User: The target is a VRR-NUC domain-containing protein from unclassified Caudoviricetes, possibly just one domain of it: MTPEGKVKKFIDKYMAEHFPEAWKYNPPGGAFGKAGVPDKFFLYKGVLIAIEAKAEDGKPTKLQLRNLQQLKEQGAIAAIVKGENLERMDQIRKAVKELLVKRGVETW

The starting binder is a nanobody, numbered sequentially rather than by an antibody scheme: QVQLQESGGGLVQPGGSLRLSCAASGSISSFDLVGWYRQPPGKQREWVATINDDDETGYADSVKGRFAISRDNAKNTVYLQMNDLKPEDTAVYYCNAATLVGSSWGQGTQVTVSS

Backbone model:
């Protein structure tokens, strides 16, 4: 398994533990996939969570950066996760909680 | 929300240069992404360039090689160096700074490239 593949599995495990009811979608890669879209999408209580997985020393492409920026401006939680970074995933989870409170969906 | 103020726009001849600044009222180190967008006359706003918190950058094809995005965390400012300007670069330029939970837009600065 590649280093990036390990990060993708780590993200899946984390999201299954903390957001088991989230709708999830992994866009296809290769010649028929759209260039630069994040690897993983989760929809949880109206919050779109888009995650680009990278090995620890990986760099996003220009198209990945553009897509992440555009997703953020549209209100998604869009992030790069480099390595099996638990602290980064905890930051994403806190951001989801904060957004749900702000939208009146949760009262934590 | 952090407030953003663009500056550095103006009138310039084709082939000229301008440097835009986006000054933040708070620390820019807390932003995941900072980007420049532009809205040409009568057109929709379009992406120009992005820089992330690791100084990794991306550019639209129409500006690659001519524009450079950078940041100065000590001054809480992101820059767009625009070289070899063309009439089609005429637009209102906006910066957008985003955290995980949201983003902020500046008010824009006009760039006009005309002979």
């Amino acid at each position: 398994m590649t280093p990036e593949g390990k990060v993708k599995k780590f993200i899946d495990k984390y999201m299954a533990e903390h957001f088991p009811e989230a709708w999830k979608y992994n866009p296809p890669g290769g010649a028929f996939g759209k260039a630069g879209v994040p690897d993983k999408f989760f929809l949880y209580k109206g919050v779109l969570i888009a995650i680009e997985a990278k090995a620890e020393d990986g760099k996003p492409t220009k198209l990945q950066l553009r897509n992440l920026q555009q997703l953020k401006e549209q209100g998604a939680i869009a992030a790069i996760v480099k390595g099996e970074n638990l602290e980064r995933m905890d930051q994403i989870r806190k951001a989801v909680k904060e957004l749900l409170v702000k939208r009146g969906v949760e009262t934590w | 929300q952090v407030q953003l103020q663009e500056s550095g726009g103006g009138l310039v001849q084709p082939g000229g240069s301008l440097r835009l600044s986006c000054a933040a009222s708070g620390s820019i180190s807390s932003f995941d992404l900072v980007g420049w967008y532009r809205q040409p006359p009568g057109k929709q706003r379009e992406w120009v360039a992005t820089i992330n918190d690791d100084d990794e950058t991306g550019y639209a094809d129409s500006v690659k090689g001519r524009f450079a995005i950078s940041r100065d965390n000590a001054k809480n400012t992101v820059y767009l160096q625009m070289n070899d300007l063309k009439p089609e670069d005429t637009a209102v330029y906006y910066c957008n700074a985003a955290t995980l939970v949201g983003s902020s837009w500046g008010q824009g600065t006009q760039v006009t490239v005309s002979s």

Where does it sit?

Advisor: Mainly on two helical stretches of the target, Lys62 to Glu73 and Arg88 to Lys102, and on neighbouring strand and loop residues. Its three CDR loops and its framework all contribute. The structures, and every verdict on binding, are computed rather than measured.

User: The first step is Leu33Gly/Val34Ala, in CDR1. Leu33 rests against target Leu68, Gln69 and Lys72, while Val34 grazes Gln69. Is binding unchanged?

Advisor: No, predicted binding drops sharply, and no reliable complex emerges. Losing the leucine probably leaves a hollow, though the edits are not separated.

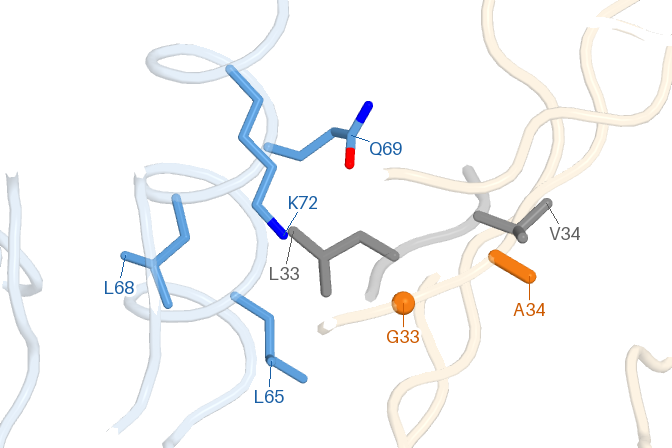
Leu33Gly/Val34Ala beside target Leu68, Gln69 and Lys72, with old side chains gray, new ones orange and target residues blue. In every panel, a dashed line is a polar contact in that particular model; the text follows the consensus of the predictions, so the two can differ.

User: CDR3's Val101 touches target Ala95 and Glu98. How does Val101Leu compare with the starting design?

Advisor: It matches it closely in predicted affinity and is not kept. Leucine meets the same residues, so its extra carbon seems to add little.

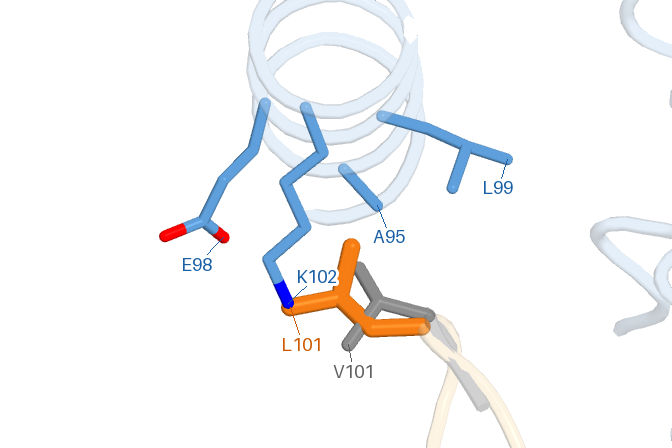
Val101Leu near target Ala95 and Glu98.

User: Next door, Leu100 nestles against target Gln91, Ile92 and Ala95. Does Leu100Glu impair binding?

Advisor: Yes, severely in the prediction, which finds no convincing placement. Burying a charge against this largely nonpolar patch is probably costly.

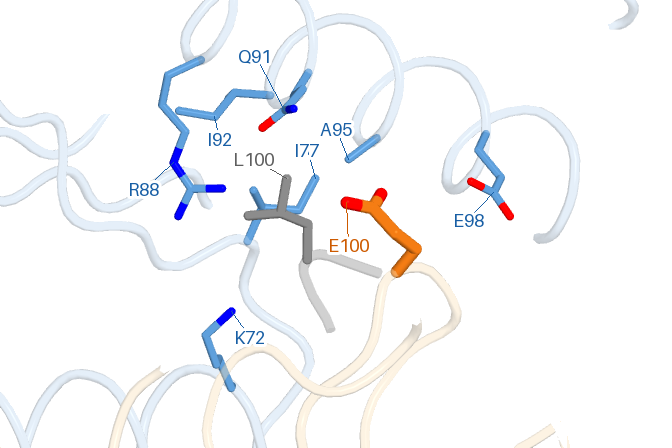
Leu100Glu, laid onto the earlier design's pose, near target Gln91, Ile92 and Ala95.

User: What would you expect from Thr50Asp/Asp54Trp/Ser103Gly? In CDR2, Thr50 touches target Leu65 and hydrogen-bonds to Gln69, and Asp54 forms a salt bridge with Lys82. CDR3's Ser103 skims target Lys72 and Glu73.

Advisor: Expect much weaker binding, with no dependable pose. Tryptophan cannot keep the salt bridge, and aspartate puts a charge near target Leu65; either could matter.

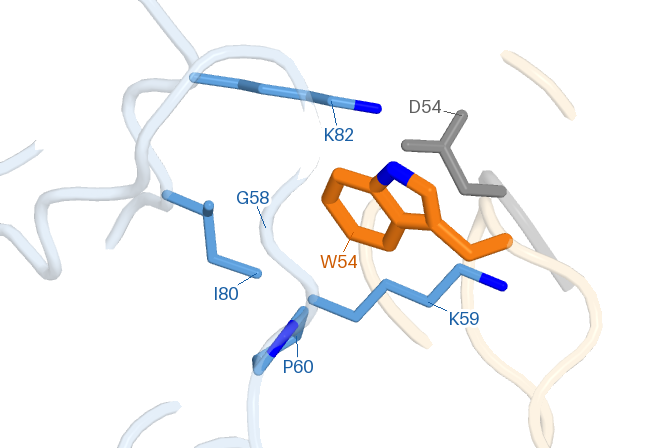
Asp54Trp near target Lys59, Pro60 and Lys82.

User: Does Leu33Met, replacing the leucine against target Leu68, Gln69 and Lys72, leave binding unchanged?

Advisor: No, predicted binding goes up, making this the best design so far. Methionine keeps those contacts and adds target Leu65, which binder Thr50 lets go. Its longer, flexible chain probably fits the helix surface better.

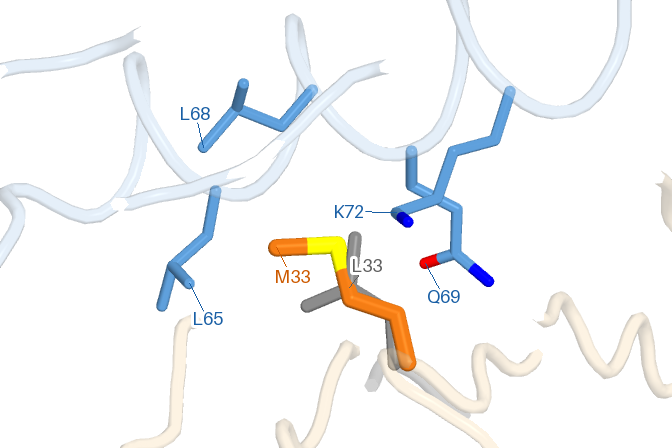
Leu33Met beside target Leu65, Leu68, Gln69 and Lys72.

User: How does Gly58Val/Asn96His compare with that design? CDR2's Gly58 brushes target Lys62 and Leu65, and CDR3's Asn96 has a backbone hydrogen bond with target Gln69.

Advisor: Predicted affinity is about level, so neither edit is kept. Valine settles against Lys62 and Leu65, while histidine loses the hydrogen bond. Binder Tyr37 gains one to Gln69, and binder Trp105 leaves target Glu73. Gains and losses may cancel.

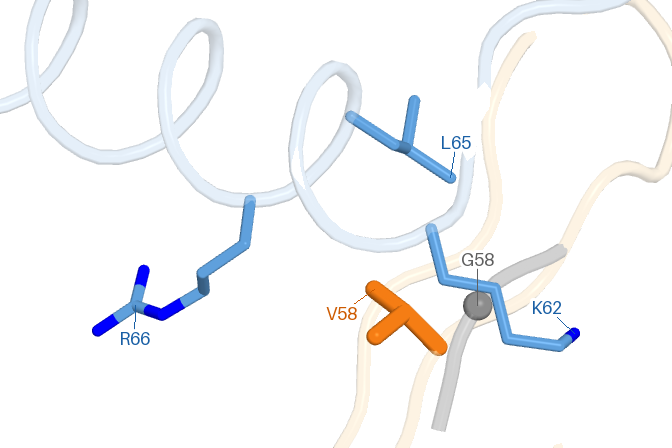
Gly58Val near target Lys62, Leu65 and Arg66.

User: Does Val34Pro/Val101Leu impair binding? Val34 grazes target Gln69, and Val101 touches Ala95 and Glu98.

Advisor: Yes, predicted binding is far weaker, without a trustworthy pose. Val101Leu alone was neutral, so suspicion falls on proline, which may distort the backbone beside binder Met33.

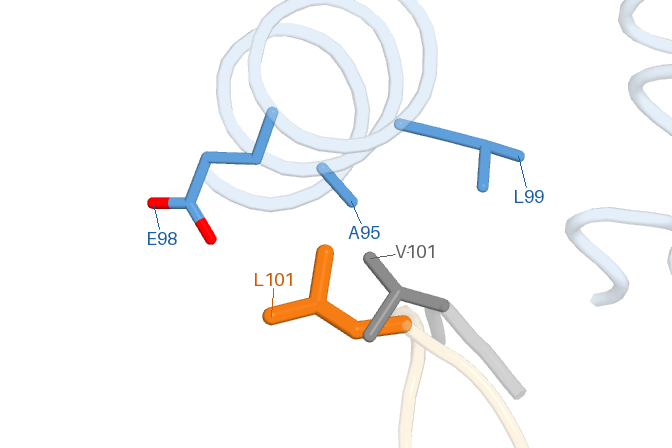
Val101Leu near target Ala95, Glu98 and Leu99.

User: What should I expect from Thr57Leu/Val101His? CDR2's Thr57 just reaches target Leu65, and Val101 lies against Ala95 and Glu98.

Advisor: Likely weaker binding, by the prediction. Leucine remains marginal, while histidine keeps valine's contacts and adds a hydrogen bond to Glu98. The contacts don't explain the decline.

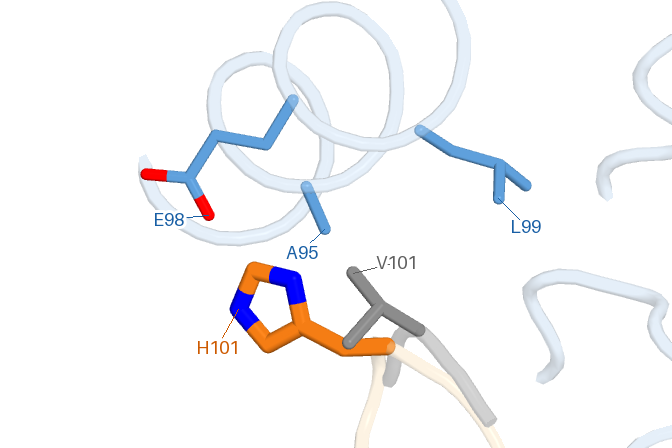
Val101His near target Ala95, Glu98 and Leu99.

User: Gly35, Thr57 and Thr99 only brush target Gln69, Leu65 and Lys72, respectively. Does Gly35Arg/Thr57Ala/Thr99Ile leave binding unchanged?

Advisor: No, computed binding falls steeply and the pose is uncertain. Arginine may not fit where CDR1 had only glycine, but no edit is isolated.

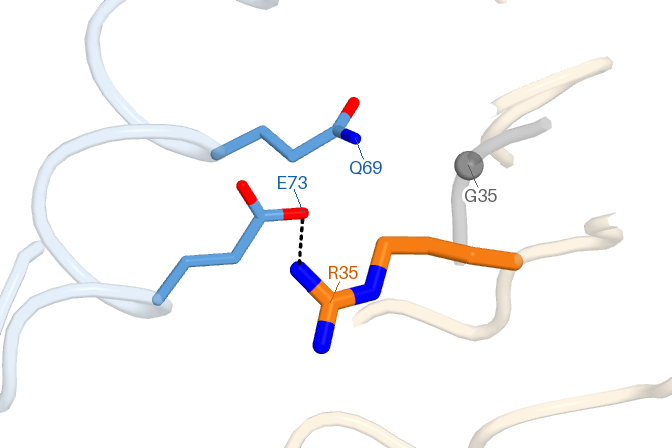
Gly35Arg near target Gln69 and Glu73.

User: How does Asn52Asp/Gly58Asn/Val101Leu compare with the best design so far? CDR2's Asn52 leans on target Leu65, Gly58 skims Lys62 and Leu65, and Val101 meets Ala95 and Glu98.

Advisor: It falls far short in predicted affinity, with no settled placement. Given Val101Leu's earlier neutrality, the CDR2 edits are likelier causes, perhaps through the new charge beside Leu65.

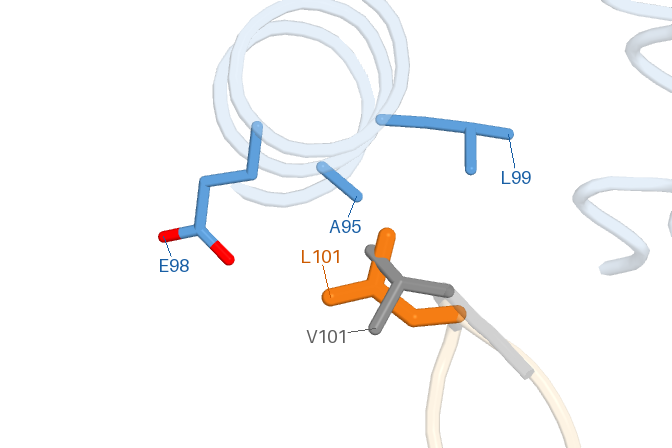
Val101Leu beside target Ala95, Glu98 and Leu99.

User: CDR1's Asp32 lies against target Lys72 and forms salt bridges with it and Arg88. Does Asp32Pro impair binding?

Advisor: Yes, greatly in the prediction, and no reliable complex forms. Proline removes the charge serving both bridges and constrains the loop; both effects may contribute.

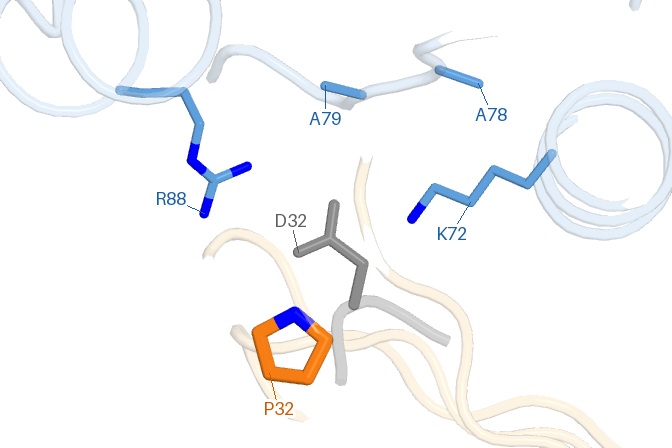
Asp32Pro near target Lys72 and Arg88.

User: What would Thr50Ser/Thr57His/Asn96Ala do? Thr50 touches and hydrogen-bonds to target Gln69, Thr57 grazes Leu65, and Asn96 has its backbone hydrogen bond with Gln69.

Advisor: Expect far weaker binding and an uncertain pose. Trimming two neighbours of Gln69 may loosen the centre of the interface, though histidine could also be responsible.

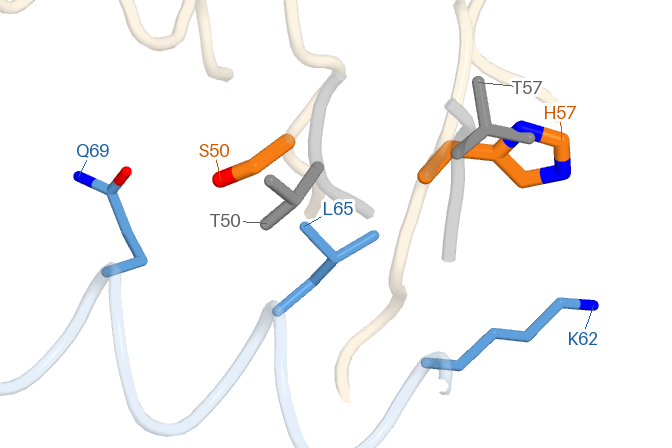
Thr50Ser and Thr57His near target Lys62, Leu65 and Gln69.

User: Does Asn52Leu/Ser103His leave binding unchanged? Asn52 rests on target Leu65, and Ser103 skims Lys72 and Glu73.

Advisor: Yes, predicted binding is about the same, and the pair is set aside. Leucine adds target Pro60 and Ile80, and histidine presses on Glu73. Other contacts appear too, but binder Asp32, Met33 and Tyr37 each lose some packing, possibly offsetting the gains.

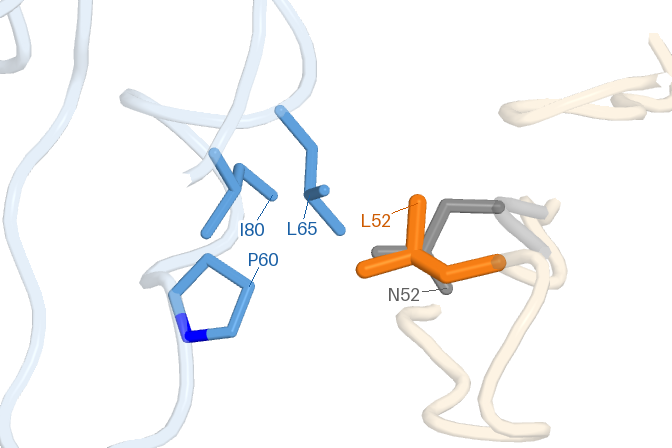
Asn52Leu near target Pro60, Leu65 and Ile80.

User: How does Val101Ile/Gly102Arg/Ser103Phe compare with the best design so far? Val101 touches target Ala95 and Glu98, Gly102 has no lasting contact, and Ser103 brushes Lys72 and Glu73.

Advisor: It outperforms it in predicted affinity, and all three edits carry forward. Isoleucine keeps valine's partners, arginine finds no steady one, and phenylalanine covers target Gln69, Lys72 and Glu73. Binder Asn96 gains a hydrogen bond to Gln69, while binder Tyr37 stops packing against Glu73. The ring plausibly helps by covering the carbon portions of those long side chains, but its share is not isolated.

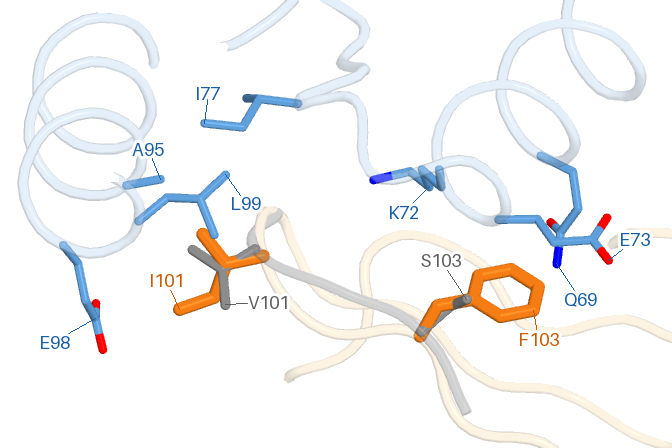
Val101Ile and Ser103Phe near target Gln69, Lys72, Glu73, Ala95 and Glu98.

User: Does Val34Phe/Tyr59Val impair binding? Val34 grazes target Gln69, and CDR2's Tyr59 grazes Lys62.

Advisor: No, predicted binding improves, and this becomes the best design so far. Both positions stay marginal, while target Leu65 passes from binder Met33 back to Thr50. The contacts offer no clear explanation; the effect may be indirect.

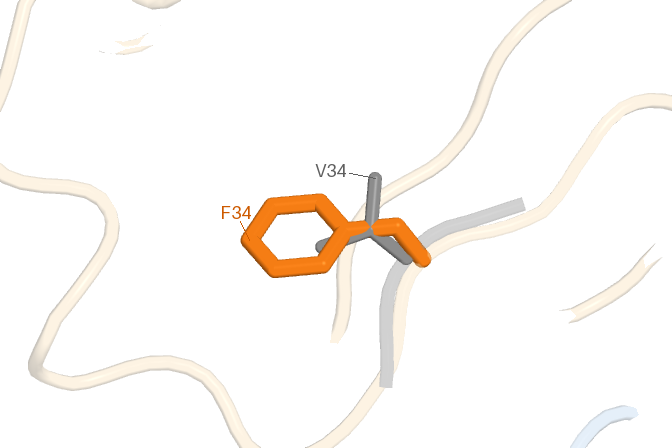
Val34Phe, with no target residue close enough to draw.

User: What would you expect from Asp32Glu/Phe34Tyr/Thr50Gln? Asp32 bridges target Lys72 and Arg88, Phe34 skims Gln69, and Thr50 touches Leu65 and Gln69, hydrogen-bonding to the latter.

Advisor: Expect much weaker binding, so the edits are dropped. Glutamate keeps both bridges, tyrosine has no steady contact, and glutamine hydrogen-bonds to Leu65's backbone instead of Gln69. Binder Tyr37 gains hydrogen bonds, but binder Trp47 loses its bond to Gln69, Met33 leaves target Leu68, and Ala98 leaves target Lys72. The longer side chains may shift the fit.

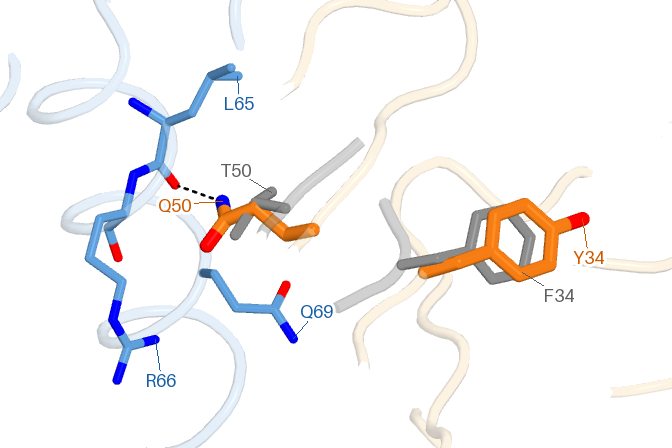
Thr50Gln and Phe34Tyr, with target Leu65, Arg66 and Gln69.

User: Which design is best overall?

Advisor: The one carrying Leu33Met/Val34Phe/Tyr59Val/Val101Ile/Gly102Arg/Ser103Phe. It has a confidently modelled interface and is predicted to bind far better than the start: QVQLQESGGGLVQPGGSLRLSCAASGSISSFDMFGWYRQPPGKQREWVATINDDDETGVADSVKGRFAISRDNAKNTVYLQMNDLKPEDTAVYYCNAATLIRFSWGQGTQVTVSS

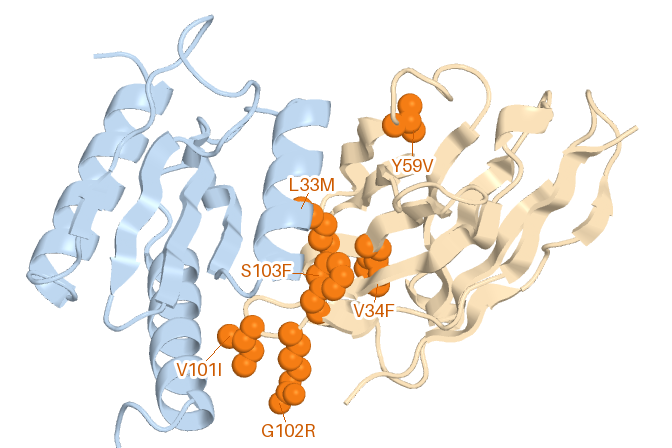
The final complex, target pale blue and binder pale orange, with side chains that differ from the start as orange spheres.

User: What does this target want from a binder?

Advisor: The predictions favor nonpolar packing bordered by acidic residues. Binder Leu100 and Ile101 cover the patch around target Ile77 and Ala95, while Met33 and Phe103 lie against the helix bearing Gln69 and Lys72. Binder Trp47, Thr50 and Asn96 hydrogen-bond to that Gln69. Around them, binder Asp32 pairs with target Lys72 and Arg88, Asp54 and Glu56 with Lys82, and Asp61 with Lys62. Binder Arg45 supplies the opposite charge for target Glu73.

The clearest things to avoid are glutamate at binder position 100 and proline at 32. Glycine at 33, proline at 34 and replacements for Thr50 or Thr57 also fare poorly, though only in combinations. Extra contacts alone do not guarantee better predicted binding, especially when existing ones are lost.